A glutamate on an exposed helix marked one end of the site, which ran across a helical surface of mixed polar and aliphatic side chains. The target was the N,N'-diacetylchitobiose-specific EIIA component of the Escherichia coli PTS system, and the binder was a 123-residue nanobody.

Target sequence: MMDLDNIPDTQTEAEELEEVVMGLIINSGQARSLAYAALKQAKQGDFAAAKAMMDQSRMALNEAHLVQTKLIEGDAGEGKMKVSLVLVHAQDHLMTSMLARELITELIELHEKLKA

Starting nanobody: QLQLQESGPGLVKPSETLSLTCTVSGGSVKRPLYSWGWIRQPPGKGLEWIGDISYFGWANYNPSLENRVTISVDTSKNQFSLKLSSVTAADTAVYYCARWKHSGAETKELDVRGQGTLVTVSS

A model of the two together, with the target as the first chain:
């Protein structure tokens, strides 16, 4: 695989960006999976466990969002075409995972109301 | 090259808290693709995973130790730590700090381990 990070300054910075992007994608998937697991707990009636899992998912996504924001602000100009595409991909994973978590929150609340 | 060095007391009294620190050199604990944590090996037994924590705050602990374990990261000192409360003689072991590299949402592999430090729990 070619280095997807065409940051003009150094090869080390390009390698760090690739790791950050992969970490964001992996973290977003983990947060989404935890949110689905929380929904399963809610369906079984364990709303305390579900809420704790959703809080952990939310905190991980918030931290990932801060990292992505810092990465975008730190982009120094050139080589953006490949870096921008990889950042767009990471942002798609982050945003869709955040949306999934928000929707699952509503589904958990619905299940809580139906069981009450 | 990345190196991990354990530090802390080698002797801990029963019912007290075992506290260890891992100093990271040749790299940063602020690496989004990595998790940092602890493994131990009791005398004459195999390796036992204690727990790890990722850059994004994903903490995973061995269920048999979960109530007693805390792993934390100090990014300003480039260190991470272990606290194991209410220790007994069964907690006597060689303790290793370690780094795992993630390759997927649920897939990670141990890639760096420290030299280990013996902690004895004794009166």

Every structure and binding verdict here came from computation, not experiment. Numbering is sequential along each chain, with no antibody scheme applied, and all mutations are in the binder.

## Variant 1: S103K/A105S

S103K/A105S changed two CDR3 residues whose contacts were unknown, since the starting design could not be placed reliably on the target. With these mutations, engagement was predicted to stay about the same. The binding mode remained unresolved, and the start stayed the current lead.

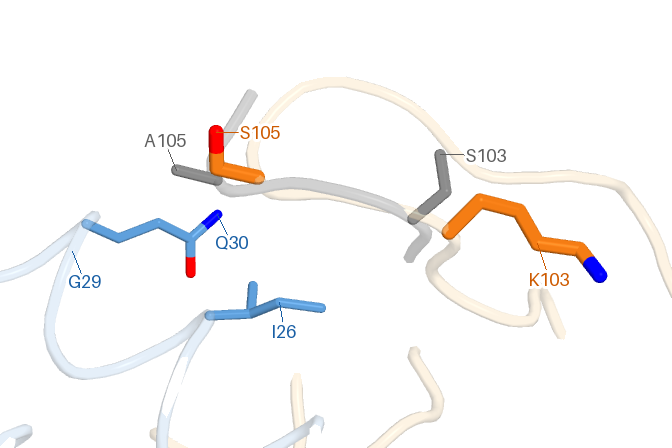
S103K/A105S near target I26, G29 and Q30, with old side chains gray, new ones orange and target residues blue. Throughout, dashed lines are the polar contacts of just the one model drawn; a bond that most other predictions lack is treated as absent in the text.

## Variant 2: W58F

W58F shrank a CDR2 aromatic that likewise had no assignable contacts. In predicted binding, it improved on the start and became the current lead. A defined pose emerged, with F58 resting against target Q30, A31, L34, Q56 and A60. The smaller, nonpolar ring probably fitted this patch better.

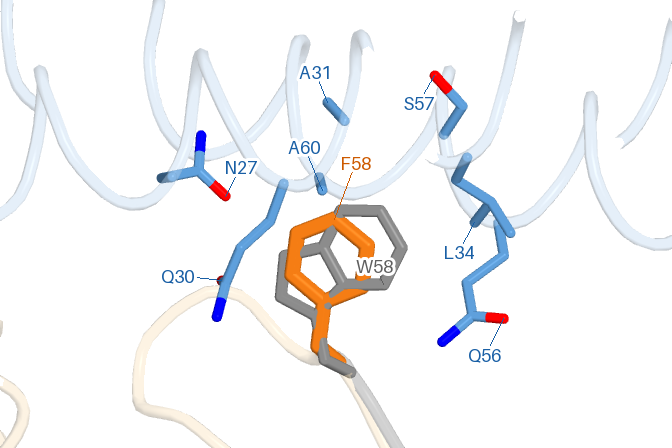
W58F among target Q30, A31, L34, Q56 and A60.

## Variant 3: A59R/G104S

A59R/G104S altered a CDR2 alanine that grazed target Q56 and a CDR3 glycine that grazed target I26. The computed call was better binding, and both were carried forward. R59 made a backbone hydrogen bond with target Q56, S104 stayed peripheral, and binder F56 gained packing against target V67. CDR2 may have settled more snugly, though neither mutation was tested alone.

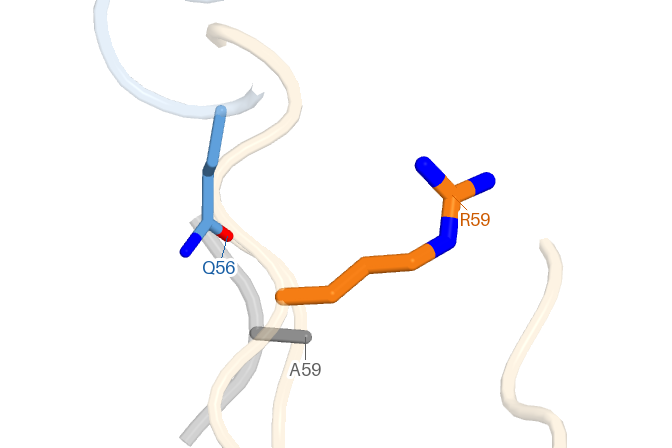
A59R beside target Q56.

## Variant 4: F58Y

F58Y added a hydroxyl to the ring lying against target Q30, A31, L34, Q56 and A60. This variant was predicted to bind more loosely and was dropped. Y58 kept only target L34 and Q56, and binder H102 and A105 lost their hold on target Q30, despite new contacts elsewhere with target D9, Q11 and E19. The patch probably accommodated the polar tip poorly.

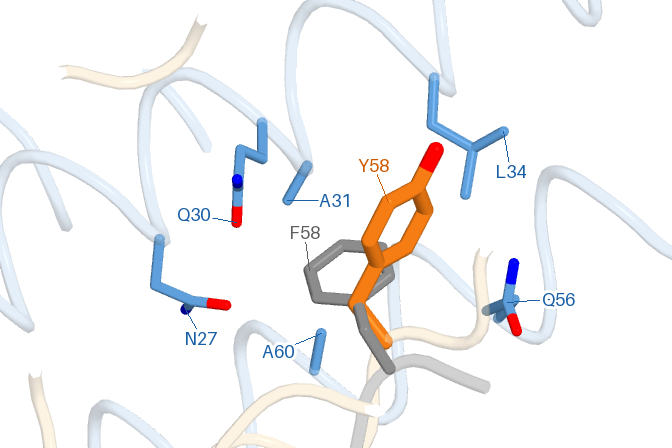
F58Y among target Q30, A31, L34, Q56 and A60.

## Variant 5: W100F/S103L

W100F/S103L changed CDR3, where W100 had no lasting target contact and S103 only brushed target I26. Following these mutations, the modelled complex showed slightly improved binding, and the variant became the current lead. Neither new side chain engaged further. Binder Y34 gained packing against target E19 while binder F58 lost target Q56, so any benefit was probably indirect.

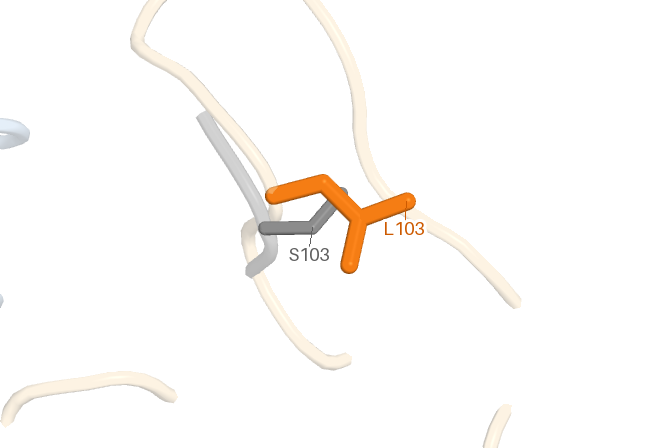
S103L, with no target residue near enough to draw.

## Variant 6: R99H/S104Q

R99H/S104Q replaced a CDR3 arginine salt-bridged to target D9 and a serine at the edge of target I26. With this pair, engagement was expected to be severely impaired, and it was discarded. No reliable pose remained. Histidine, shorter and mostly neutral, probably could not sustain the salt bridge, although S104Q may have contributed.

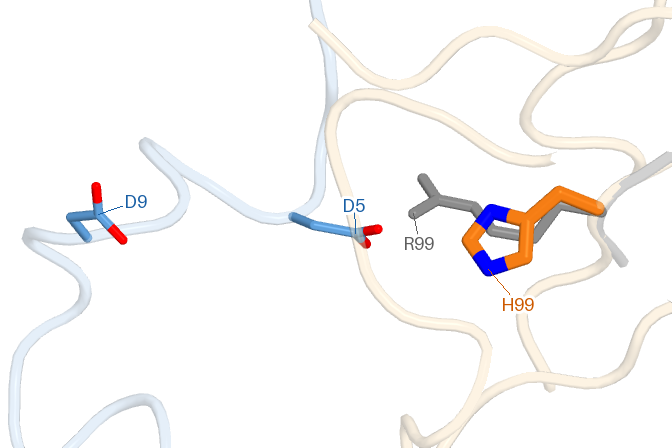
R99H near target D5 and D9.

## Variant 7: H102L/L103S

H102L/L103S changed a CDR3 histidine that lay against target I26 and hydrogen-bonded to target Q30, plus a leucine that skimmed I26. For predicted binding, it was a step back from the current lead. L102 kept the packing but could not make the hydrogen bond, S103 stayed marginal, and binder Y34 left target E19. The missing bond was a plausible cause, inseparable here from the reversion at 103.

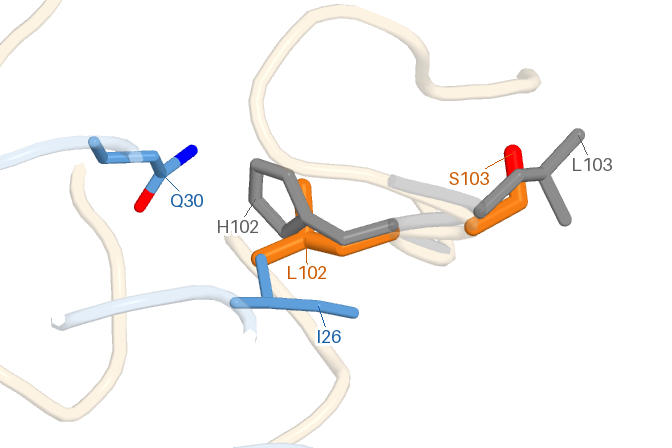
H102L/L103S beside target I26 and Q30.

## Variant 8: L33R/R59K

L33R/R59K involved two loops. In CDR1, L33 packed against target E19 and M22 and made a backbone hydrogen bond with E19, while R59 in CDR2 had its backbone bond with target Q56. The computed call was far worse, and the current lead stood. K59 kept its bond, but R33 retained only target M22. Binder P32 and Y34 lost target E19, and binder R31 traded its salt bridge with target D9 for packing against E19. Disruption of CDR1 seemed the likeliest cause, though neither mutation was isolated.

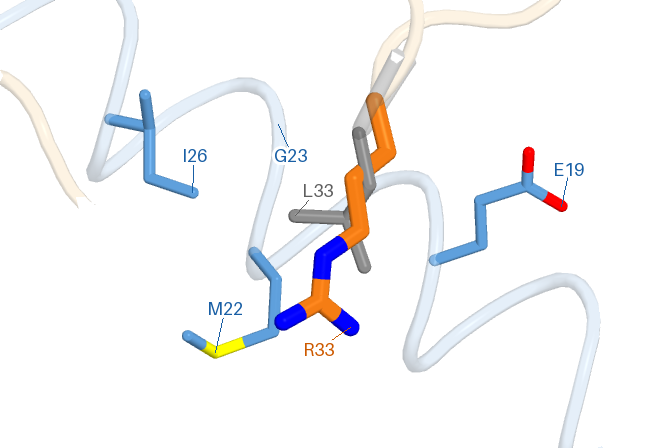
L33R near target E19, M22, G23 and I26.

## Variant 9: L33Y

L33Y alone replaced the same leucine against target E19 and M22. The variant was predicted to bind far more loosely and was set aside. It could no longer be placed with confidence, suggesting that a broad, rigid ring did not fit where leucine had.

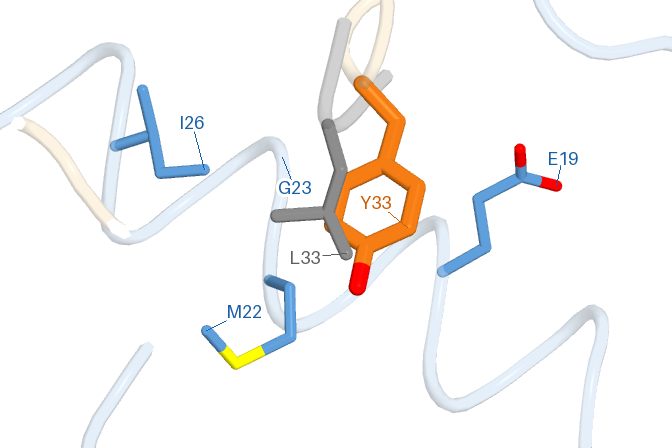
L33Y near target E19, M22, G23 and I26.

## Variant 10: G27L/R99N

G27L/R99N changed a CDR1 glycine without persistent target contact and the arginine paired with target D9. Following these mutations, the complex showed impaired binding in the model, and neither was kept. Neither new residue held the target, and CDR1 lost interactions with target D9 and E19. As in variant 6, removing the positive charge at 99 was a likely cause, again confounded by a second mutation.

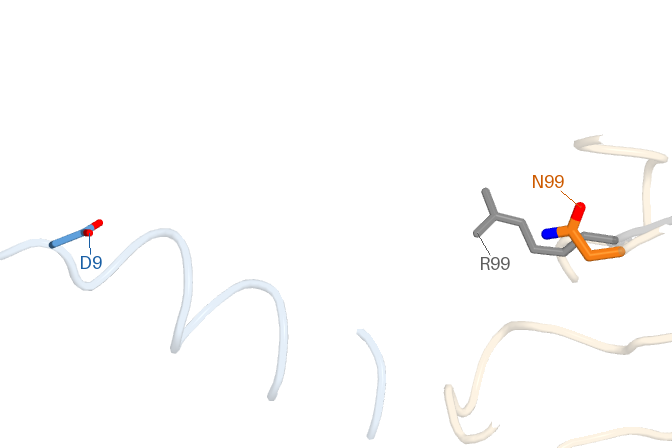
R99N beside target D9.

## Variant 11: Y55F/G57K

Y55F/G57K altered CDR2 residues in glancing contact with target V67 and Q56, respectively. With both, engagement was predicted to be slightly enhanced, making this the current lead. F55 remained marginal, while K57 lay against target E63. Lysine may have suited this acidic neighbour, but no salt bridge appeared and its contribution was not isolated.

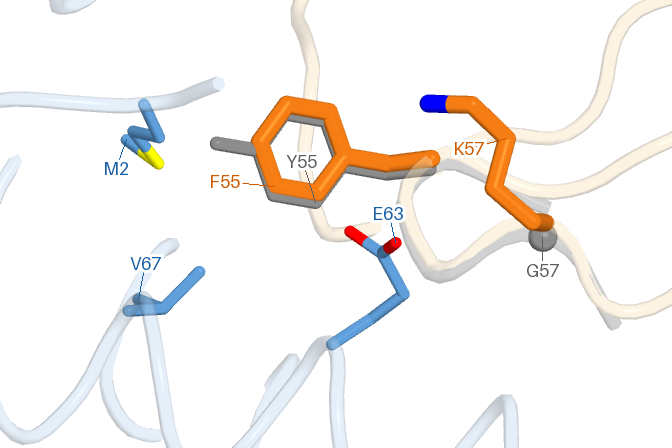
Y55F/G57K near target M2, E63 and V67.

## Variant 12: L33R/F55Y

L33R/F55Y revisited the leucine against target E19 and M22 and the ring skimming target V67. In predicted binding, it was neither a gain nor a loss, so the current lead was retained. This time R33 preserved leucine's packing and backbone bond, and Y55 stayed peripheral. Contacts appeared with target D3, I7 and P8, while binder K57 left target E63. Arginine's flexible stem could apparently stand in for leucine, so the loss in variant 8 may have depended on R59K or the different background.

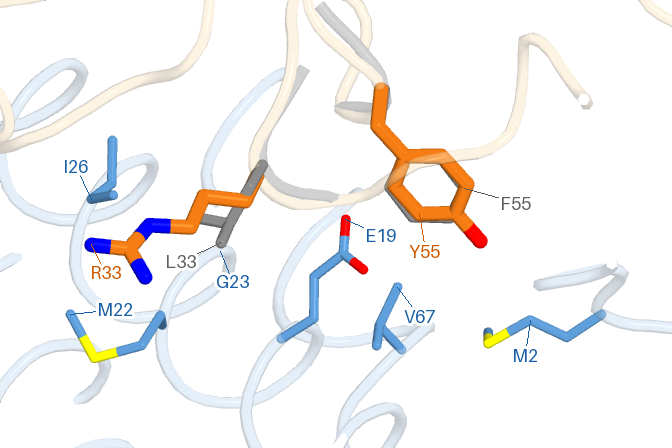
L33R/F55Y near target M2, E19, M22 and V67.

## Variant 13: R31T/L103M

R31T/L103M replaced a CDR1 arginine, by now salt-bridged to target E19, and the leucine brushing target I26. The computed call was far worse, and the pair was rejected. T31 made no stable contact, binder P32 lost its packing against target E19, and binder L33 lost its backbone bond there. New hydrogen bonds elsewhere did not compensate. Since M103 stayed peripheral, the lost salt bridge was the likelier cause.

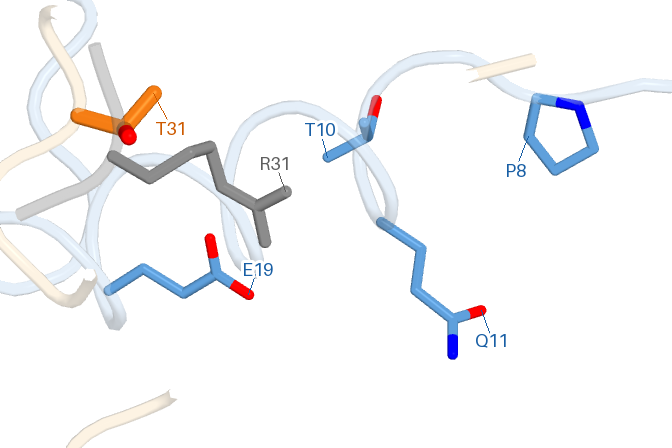
R31T near target P8, T10, Q11 and E19.

## Variant 14: P32V/F58W

P32V/F58W changed a CDR1 proline against target E19 and V20 and the phenylalanine against target Q30, L34, Q56 and A60. This variant was expected to bind more loosely and was not kept. W58 added hydrogen bonds to target N27 and Q30, but V32 exchanged target E19 for V67. Binder L33 lost its backbone bond, and binder K30 approached the like-charged target K70. Either losing proline's rigidity or enlarging the ring could have shifted the loops.

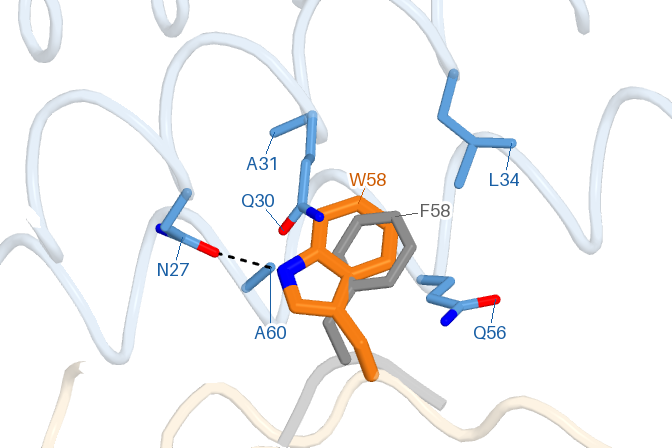
F58W among target N27, Q30, L34, Q56 and A60.

## The design and the target's preferences

Variant 11 ranked best overall, carrying Y55F/G57K/W58F/A59R/W100F/S103L/G104S. Its predicted binding was far better than the start's, with moderate confidence in the interface.

Final sequence: QLQLQESGPGLVKPSETLSLTCTVSGGSVKRPLYSWGWIRQPPGKGLEWIGDISFFKFRNYNPSLENRVTISVDTSKNQFSLKLSSVTAADTAVYYCARFKHLSAETKELDVRGQGTLVTVSS

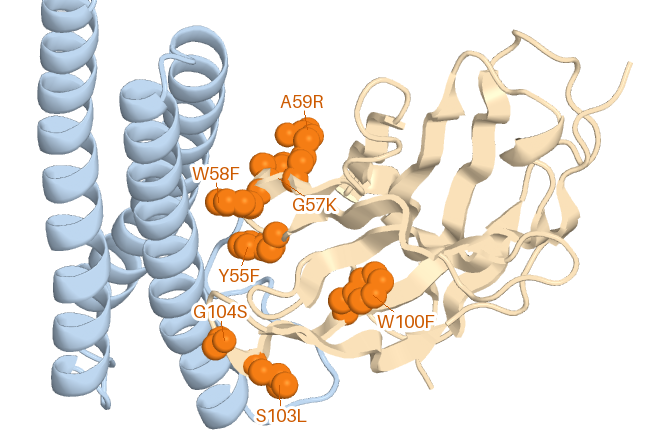
The final complex, with the target pale blue, the binder pale orange and side chains differing from the start as orange spheres.

The predictions favored a CDR1 gathered around target E19, with arginine at 31 for the salt bridge and P32, L33 and Y34 for packing. In CDR2, they favored phenylalanine at 58, the best-isolated preference, alongside F56 spanning target G23, L24, N27, E63, A64 and V67. Binder K57 and R59 had support only from paired mutations. In CDR3, they favored histidine at 102 for packing and hydrogen bonding, with the small A105 against target G29 and Q30. Arginine at 99 also appeared worth keeping, although its salt bridge was absent from the final interface.

The predictions argued against tyrosine at 33 or 58, tryptophan at 58 and, less directly, removing the charge at 31 or 99. Arginine at 33 was tolerated in only one of its two settings, leaving leucine the safer choice.